Substitutions in a nanobody designed against DNA-3-methyladenine glycosylase

The target is DNA-3-methyladenine glycosylase from Phlebobranchia, possibly a single domain of it: MSRIKSGYNLRMSRKRIPPDDRRQTSKYFKPIPTPDKNKRIDDAFYHVGCQKTAKSLLGMTIARRLGGTTLRCKIVEVEVYTADDKSSHSYNLKQTKRNEAMFMKAGTLYVYMTYGMYYCMNISSAGKGDAVLLRAAEPLEGFEIMQENRAKSTSEKQKKNVTNGPSKLCQALAITKEQDKLDLSTSEEMWLEIGTAVNENEIITCKRIGLNEKRSGDWALKPLRFYIYGNPYVSFKDKLKENNRKI

The starting nanobody, numbered sequentially rather than by an antibody scheme, is: QVQLVETGGGLVQPGGSLRLSCTASGYTPDWSFDNWVRQAPGKGLEWLSGIITIDGAIYYVDSVKGRFTISRDNAKNTLYLQMNSLQPDDTAVYFCARNEDEFGGFDDFDYWGQGTQVTVSS

The two are predicted to dock like this:
């Protein structure tokens, strides 16, 4: 189990030649944000209900600074997890060392490792234990670096296969547990920027991916996944919901 | 209800090869992690390799890289493990195991096959 994860962790560790001031000094300094500070999404964005936050994230830009370069992706697919959700790490408000970020202020990055092999990232929202999983994004800037970050996997040459899944997105953006608990309203390593708003009629609402009905019961079937209709980077399209969209 | 059935085990000499198959029947999920796990006599379970069905991502434990190859035939709903350069310490019962929870762990697979015995002996 842990032996397989080392490929991604070793690559990310090697790329983390620390500019020695970033993570440890962020709580002591408020450095000037990178070039789009006037377009950074402010704190109020995260302080609405989890589902509203999830839908509002669609079309927004996630930015990841790596040294002198900033990677940018448009968020196109998200899922909602709440504390009353049997599928959630925070079910029944259970707080552990692993999921602490879900209980921190809204707009906190929550990163965890699955199967000892890959990471998924979430954004905490209003309500204790509530968070939004980022499933897929469309590359906007720094695609060649994203490909390089993914390159050890024998990934497809197709552009969409670099960031069209939650672990792929983390790999492409060089996200590991070291980004866990970043405050997206103040971090210079990662932040959100205002992008192109997505109208409600462009959003497909459907069941979440990768949930086991035996463990999650009826929660596995609830329509808590949202994605941008027609975007090629969506990890998995629900054809029935697309066909029933707007007639 | 998913059922997993392994075939292809048997007796093989050191240095030999075997190909294991695991056929799944029943419901087909939108996402699964299909795996090979083995248990040597008197030992715990050892995860070997897995493949994620939605995007074809493949993972191996380091000790079998280069010797074992996982693959899947989506049309036949069948998982394979090609095992080359087998040694006596590869002797074990080999199970296919599936998790349909993207956020689960290796100790918590949703479905297991009954296992197939692989014996590597002179």
């Amino acid at each position: 189990m842990s032996r397989i994860k080392s490929g991604y962790n070793l690559r990310m560790s090697r790329k983390r030649i620390p500019p020695d001031d970033r993570r440890q000094t962020s709580k002591y300094f408020k450095p000037i944000p990178t070039p789009d500070k006037n377009k950074r999404i402010d704190d109020a964005f995260y302080h609405v209900g989890c589902q509203k936050t999830a839908k509002s994230l669609l079309g927004m830009t996630i930015a990841r600074r790596l040294g002198g370069t900033t990677l940018r992706c448009k968020i196109v697919e998200v899922e909602v997890y709440t504390a009353d959700d049997k599928s959630s790490h925070s079910y029944n408000l259970k707080q552990t060392k692993r999921n602490e970020a879900m209980f921190m202020k809204a707009g906190t990055l929550y990163v965890y490792m699955t199967y000892g092999m890959y990471y998924c990232m979430n954004i905490s929202s209003a309500g204790k234990g509530d968070a939004v999983l980022l499933r897929a994004a469309e590359p906007l800037e720094g695609f060649e670096i994203m490909q390089e970050n993914r390159a050890k996997s024998t990934s497809e040459k197709q552009k969409k296969n670099v960031t069209n899944g939650p672990s792929k997105l983390c790999q492409a953006l060089a996200i590991t547990k070291e980004q866990d608990k970043l405050d997206l309203s103040t971090s210079e390593e990662m932040w959100l920027e205002i992008g192109t708003a997505v109208n409600e009629n462009e959003i497909i609402t459907c069941k979440r991916i990768g949930l086991n009905e035996k463990r999650s019961g009826d929660w596995a079937l609830k329509p808590l996944r949202f994605y941008i209709y027609g975007n090629p980077y969506v990890s998995f399209k629900d054809k029935l919901k697309e066909n029933n969209r707007k007639i | 209800q998913v059922q997993l059935v392994e075939t292809g085990g048997g007796l093989v000499q050191p240095g030999g090869s075997l190909r294991l198959s695991c056929t799944a029947s029943g419901y087909t999920p939108d996402w699964s992690f299909d795996n090979w796990v083995r248990q040597a006599p008197g030992k715990g379970l050892e995860w070997l390799s897995g493949i994620i069905t939605i995007d074809g991502a493949i993972y191996y434990v380091d000790s079998v890289k280069g010797r074992f190859t996982i693959s899947r035939d989506n049309a036949k709903n069948t998982l394979y493990l090609q095992m080359n350069s087998l040694q006596p310490d590869d002797t074990a019962v080999y199970f296919c195991a599936r998790n349909e929870d993207e956020f689960g762990g290796f100790d918590d697979f949703d479905y297991w096959g009954q296992g197939t015995q692989v014996t590597v002996s002179s």

Nothing here has been measured: all structures and effects on binding are computed predictions.

1. Is there reason to worry that Tyr59Asp and Gly105Glu together will harm binding? No, predicted binding stays about the same. In the binder's CDR2, Tyr59 lies against target Met117 and Tyr118, whereas Asp59 keeps Met117 and trades Tyr118 for a salt bridge to target Arg14. Position 105 in CDR3 only grazes the target with either residue. The binder shifts, gaining hydrogen bonds to target Ser167 and Tyr115 but losing other contacts, including the salt bridge from its Asp101 to target Arg215. Gains and losses may cancel, and the starting design remains the parent sequence, on which the next variant is built.

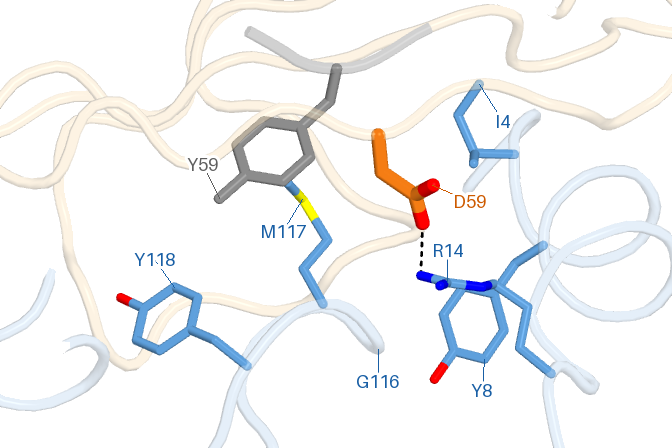
Tyr59Asp is shown with the old side chain in gray, the new one in orange, and target residues including Arg14, Met117 and Tyr118 in blue. Only one of the repeated predictions is pictured each time, with dashes for its possible hydrogen bonds; a bond that most other predictions lack is treated as absent in the text.

2. If the parent sequence acquires Ala57Gln, which way does binding move? Upward, according to the prediction. Ala57 in CDR2 makes no lasting contact, while the longer glutamine hydrogen-bonds to target Arg150 and Ser167 and rests against Lys168. Its reach and its amide group appear to suit this polar, helical patch. Gln57 joins the parent sequence.

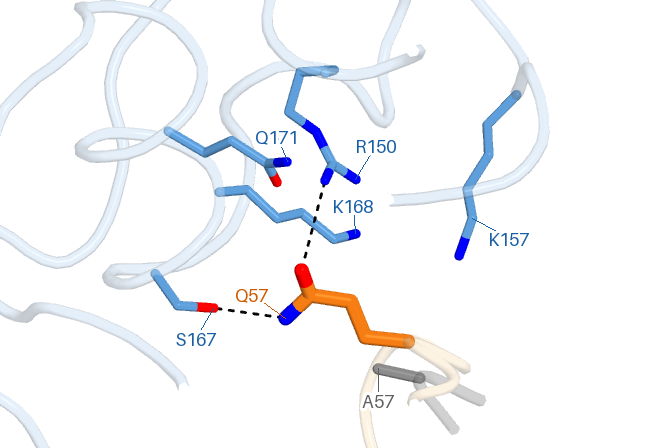
Ala57Gln is shown with target Arg150, Ser167 and Lys168.

3. Are Ile52Trp and Gly104Phe likely to strengthen binding? No, the pair is predicted to weaken it greatly. In the parent sequence, Ile52 of CDR2 sits against target Tyr118, and Gly104 of CDR3 just brushes target Thr114 and Tyr115. The variant cannot be placed reliably on the target, so its contacts are unknown. Both substitutions add bulky rings where there may be little room, but neither is tested alone, and both are discarded.

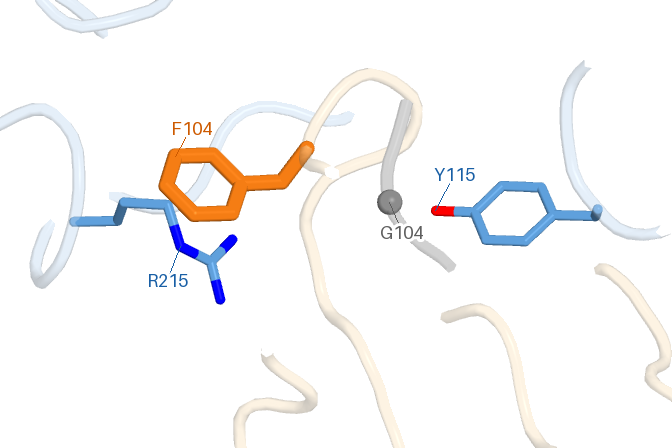
Gly104Phe is shown with target Tyr115 and Arg215.

4. Should Trp31Phe with Gln57Ala raise concern about binding? Yes, binding is predicted to worsen. Phe31 in CDR1 covers target Ile209 and Gly210, as the tryptophan does. Ala57, however, gives up the glutamine's contacts with target Arg150, Ser167 and Lys168, and binder Asp55 loses its salt bridge to Lys168. Since variant 2 already favors glutamine over alanine, that reversal probably contributes, while the separate effect of Trp31Phe is unknown. The parent sequence keeps Trp31 and Gln57.

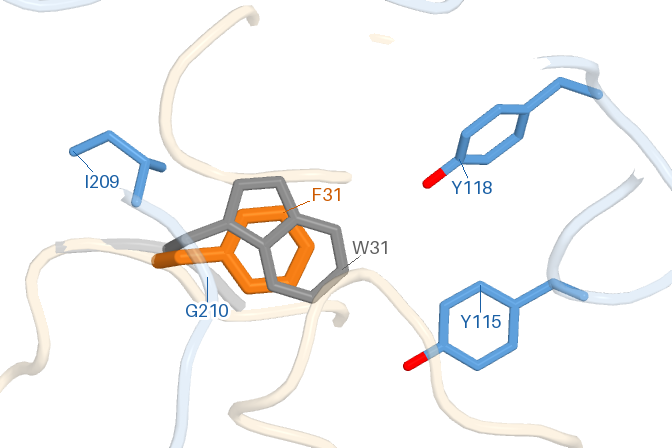
Trp31Phe is shown with target Tyr115, Tyr118, Ile209 and Gly210.

5. Suppose the parent sequence takes on Gly105Asp: where does binding go? It is predicted to rise. The contacts do not explain why, because glycine and aspartate at this CDR3 position both merely skim target Tyr115. One possibility is that replacing a flexible glycine steadies the loop. Asp105 is carried forward.

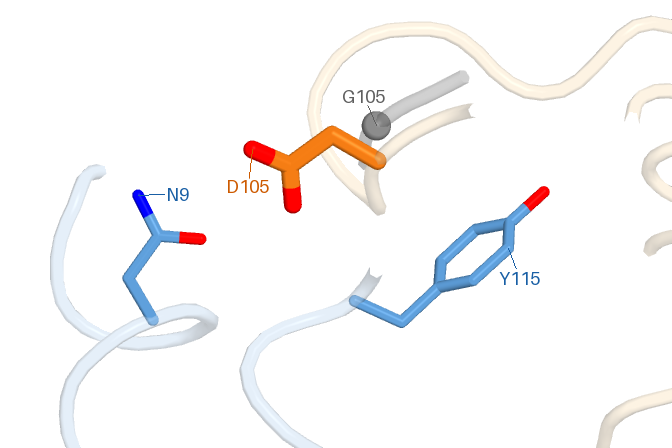
Gly105Asp is shown with target Asn9 and Tyr115.

6. Is binding likely to gain from Phe106Leu and Phe109Ile? Yes, the computed binding improves. In CDR3, Phe106 lies against target Tyr115 and Met117, and Leu106 against Tyr115 and Ser6. Position 109 contacts target Ile4 before and after. Elsewhere, binder Trp31 picks up target Tyr115, and framework Val61 meets target Gly7. Smaller hydrophobic side chains may let the surfaces settle together, although the credit cannot be divided between the substitutions. Both enter the parent sequence.

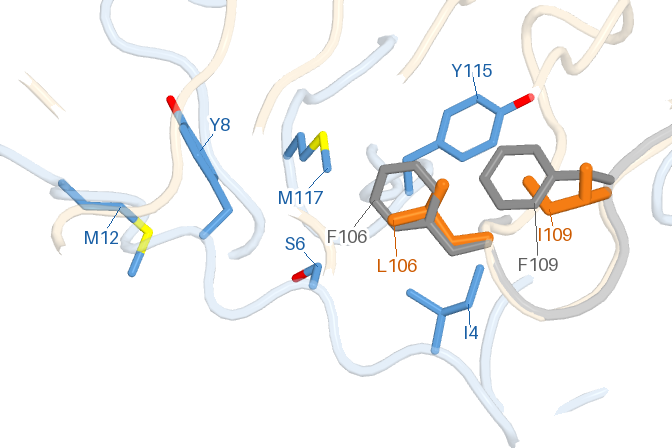
Phe106Leu and Phe109Ile are shown with target Ile4, Ser6, Tyr115 and Met117.

7. Is there cause to fear that Glu102Trp will damage binding? Yes, the predicted loss is large. Glu102 in CDR3 forms a salt bridge with target Arg135, while its backbone hydrogen-bonds to target Tyr118 and to the backbone of Gly210. With tryptophan there, no dependable arrangement of the complex emerges. A large neutral ring cannot balance the arginine's charge, and it may also push the loop away from its hydrogen-bond partners. Glu102 stays.

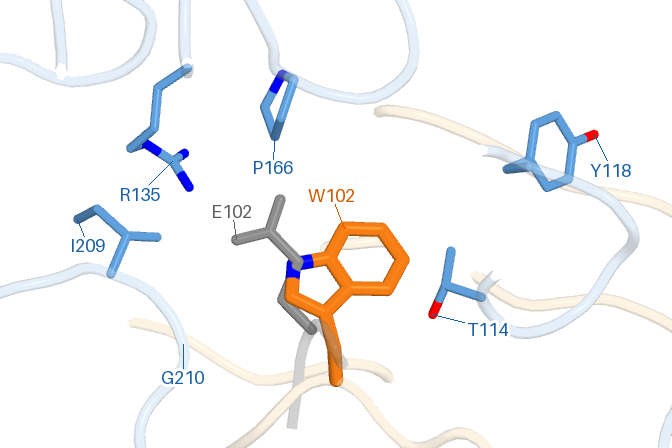
Glu102Trp is shown with target Tyr118, Arg135 and Gly210.

8. In which direction would Phe33Ile move binding? Downward, in the model. Ile33 in CDR1 touches target Tyr115 and Met117, as Phe33 does. Binder Leu106 gains contact with target Ile4 and Met117, but binder Asp30 loses its hydrogen bond to the backbone of target Gly210. A flat aromatic ring plausibly fits against tyrosine and methionine better than a smaller, branched side chain, even when the partners are the same. The parent sequence retains Phe33.

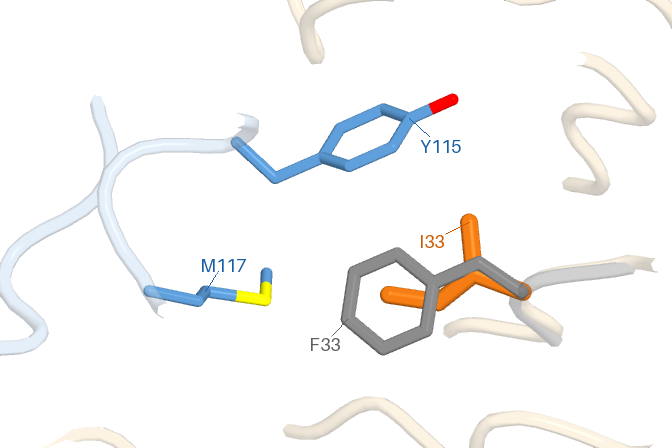
Phe33Ile is shown with target Tyr115 and Met117.

9. Is Asp105Thr likely to tighten binding? No, it is predicted to be roughly neutral. Threonine, like aspartate, makes only glancing contact with target Tyr115, and the neighboring binder Leu106 adds a contact with target Ile4. The benefit in variant 5 therefore seems not to require a negative charge, which fits the idea that replacing glycine is what matters. Glu105 brings no net gain in variant 1, but Tyr59Asp obscures its effect there. Asp105 remains in the parent sequence.

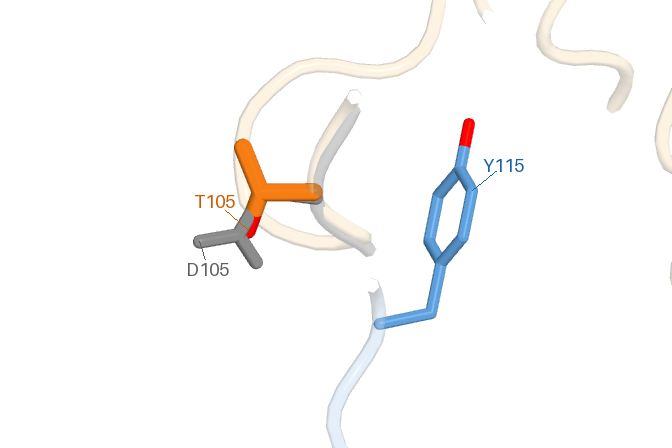
Asp105Thr is shown with target Tyr115.

10. Should one worry that Phe103Ala and Asp107Gln will spoil binding? No, together they are expected to enhance it. In CDR3, Phe103 contacts target Tyr112, Cys120, Leu133 and Leu211, of which alanine keeps only Tyr112. Gln107 gives up the aspartate's salt bridge to target Arg3 but still lies against that residue, and it now touches target Ile4 and hydrogen-bonds to its backbone. Binder Glu100 and Asp101 gain contacts with target Asn212, while binder Ile109 and Trp112 lose target Ile4 and Met1, respectively. The new interactions may outweigh the lost hydrophobic packing, but this does not show that either substitution helps alone. Both are carried forward.

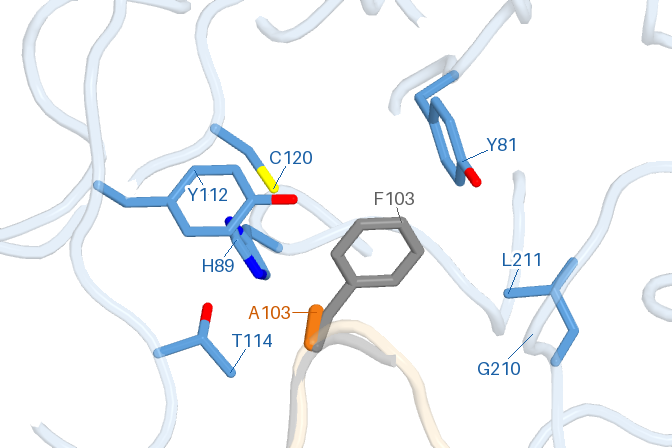
Phe103Ala is shown with target Tyr112, Cys120 and Leu211.

11. Were the parent sequence to acquire Tyr111Asn, how would binding respond? It is predicted to fall. Tyr111, at the end of CDR3, hydrogen-bonds to target Lys214, whereas Asn111 has no persistent partner. Framework Asp62 also loses its hydrogen bond to target Asn9. Asparagine can form hydrogen bonds, but it is probably too short to reach the lysine. Tyr111 is kept.

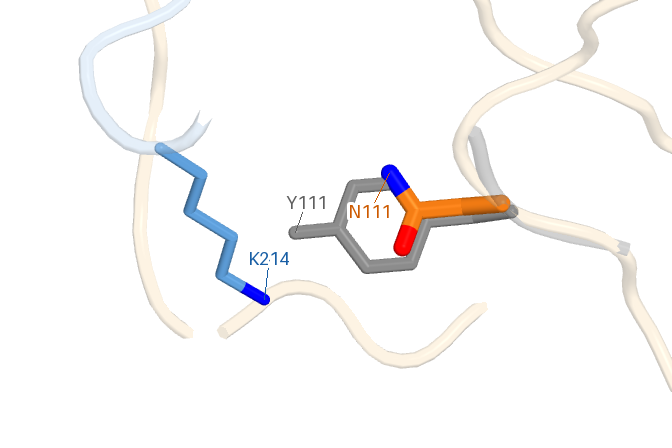
Tyr111Asn is shown with target Lys214.

12. Is stronger binding likely with Phe33Leu? No, the modelled binding is much weaker. Leu33 keeps the phenylalanine's contact with target Tyr115 but loses Met117, and the binder changes position. New hydrogen bonds form to target Arg150 and Thr114, yet framework Leu45 and Trp47 lose their backbone pairing with target Lys5, and Trp47 leaves target Ser6. Taken with Phe33Ile, this suggests that hydrophobicity alone is insufficient and that the ring helps seat the binder. The parent sequence is unchanged.

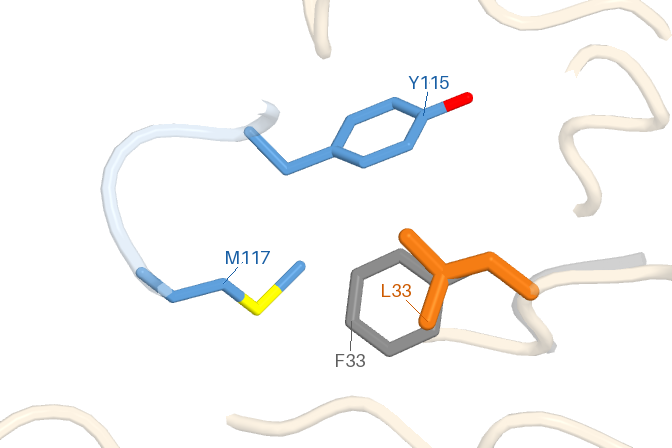
Phe33Leu is shown with target Tyr115 and Met117.

13. Is Gln57Tyr anything to worry about for binding? Yes, binding is predicted to drop sharply. In the parent sequence, Gln57 hydrogen-bonds to target Ser167 and leans on Lys168. Tyrosine instead hydrogen-bonds to target Ser153 and Gln171 and lies against Ser153 and Thr154. The binder shifts and, despite a new hydrogen bond to target Thr114, again loses its framework contacts with target Lys5 and Ser6. Accommodating the larger ring seems to cost interactions elsewhere, so Gln57 stays.

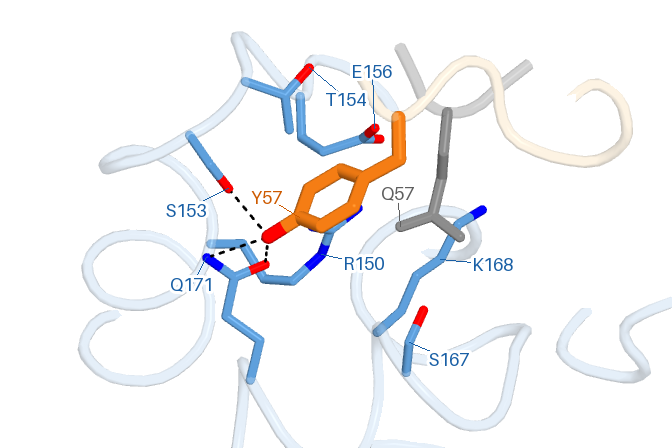
Gln57Tyr is shown with target Ser153, Thr154, Ser167, Lys168 and Gln171.

14. If Gln57Ala and Gln107Asp are made together, which way does binding go? Far downward, by the prediction. Neither new residue holds on to the target, so position 57 loses target Ser167 and Lys168, and position 107 loses target Arg3 and Ile4. The framework's backbone pairing with target Lys5 also disappears. Binder Asp55 gains a backbone hydrogen bond to target Lys168, but binder Glu102 comes close to the similarly charged target Glu79. The drop is larger than in variant 4, which also restores Ala57, hinting that Gln107 matters too, though the backgrounds differ. Neither substitution is kept.

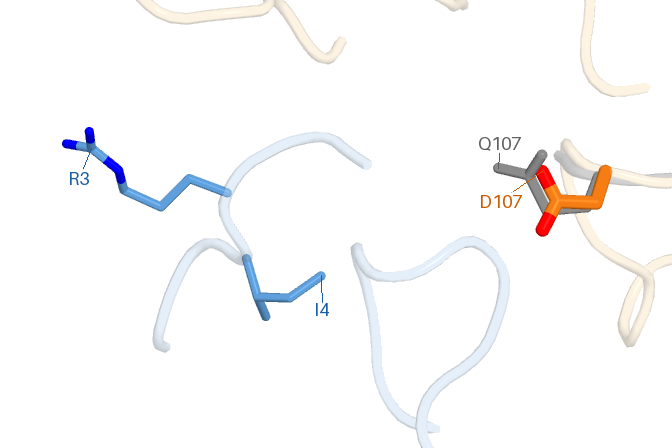
Gln107Asp is shown with target Arg3 and Ile4.

The best design overall is variant 10, which carries Ala57Gln, Phe103Ala, Gly105Asp, Phe106Leu, Asp107Gln and Phe109Ile. It is predicted to bind far better than the starting nanobody, and its interface is modelled with confidence.

Its sequence is: QVQLVETGGGLVQPGGSLRLSCTASGYTPDWSFDNWVRQAPGKGLEWLSGIITIDGQIYYVDSVKGRFTISRDNAKNTLYLQMNSLQPDDTAVYFCARNEDEAGDLQDIDYWGQGTQVTVSS

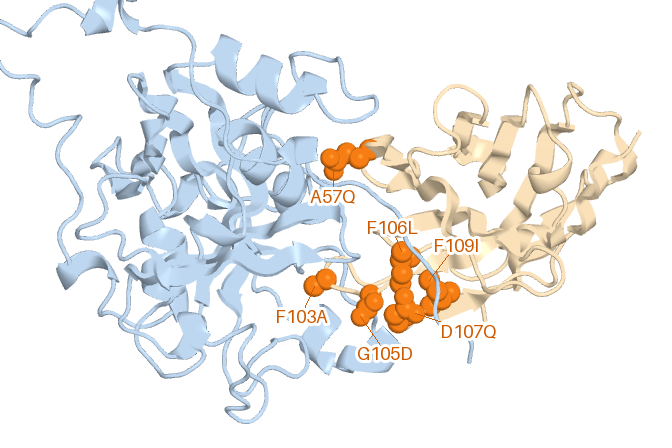
The whole final complex is shown with the target in pale blue, the binder in pale orange, and the side chains that differ from the start as orange spheres.

What does this target want from a binder? The predictions favor an aromatic ring at binder position 33 against target Tyr115 and Met117, a glutamate at 102 facing target Arg135, a glutamine at 57 reaching target Ser167 and Lys168, and a tyrosine at 111 reaching target Lys214. In the best design, binder Asp30 and Asp55 also pair with target Lys207 and Lys168, and binder Asp101, Asp108 and Asp110 with target Arg215, although no variant tests these acidic residues.

The predictions also favor a hold on the target's N-terminal segment, where binder Gln107 meets Arg3 and Ile4 and the backbones of framework Leu45 and Trp47 pair with Lys5. In CDR3, they prefer aspartate or threonine to glycine at 105. Leu106 with Ile109, and Ala103 with Gln107, are supported as pairs.

They disfavor aliphatic replacements at 33, alanine or tyrosine at 57, tryptophan at 102, a short asparagine at 111, and large rings placed at 52 and 104 together. New local contacts are not enough to improve predicted binding when the binder also loses its backbone pairing with the target's N-terminal segment.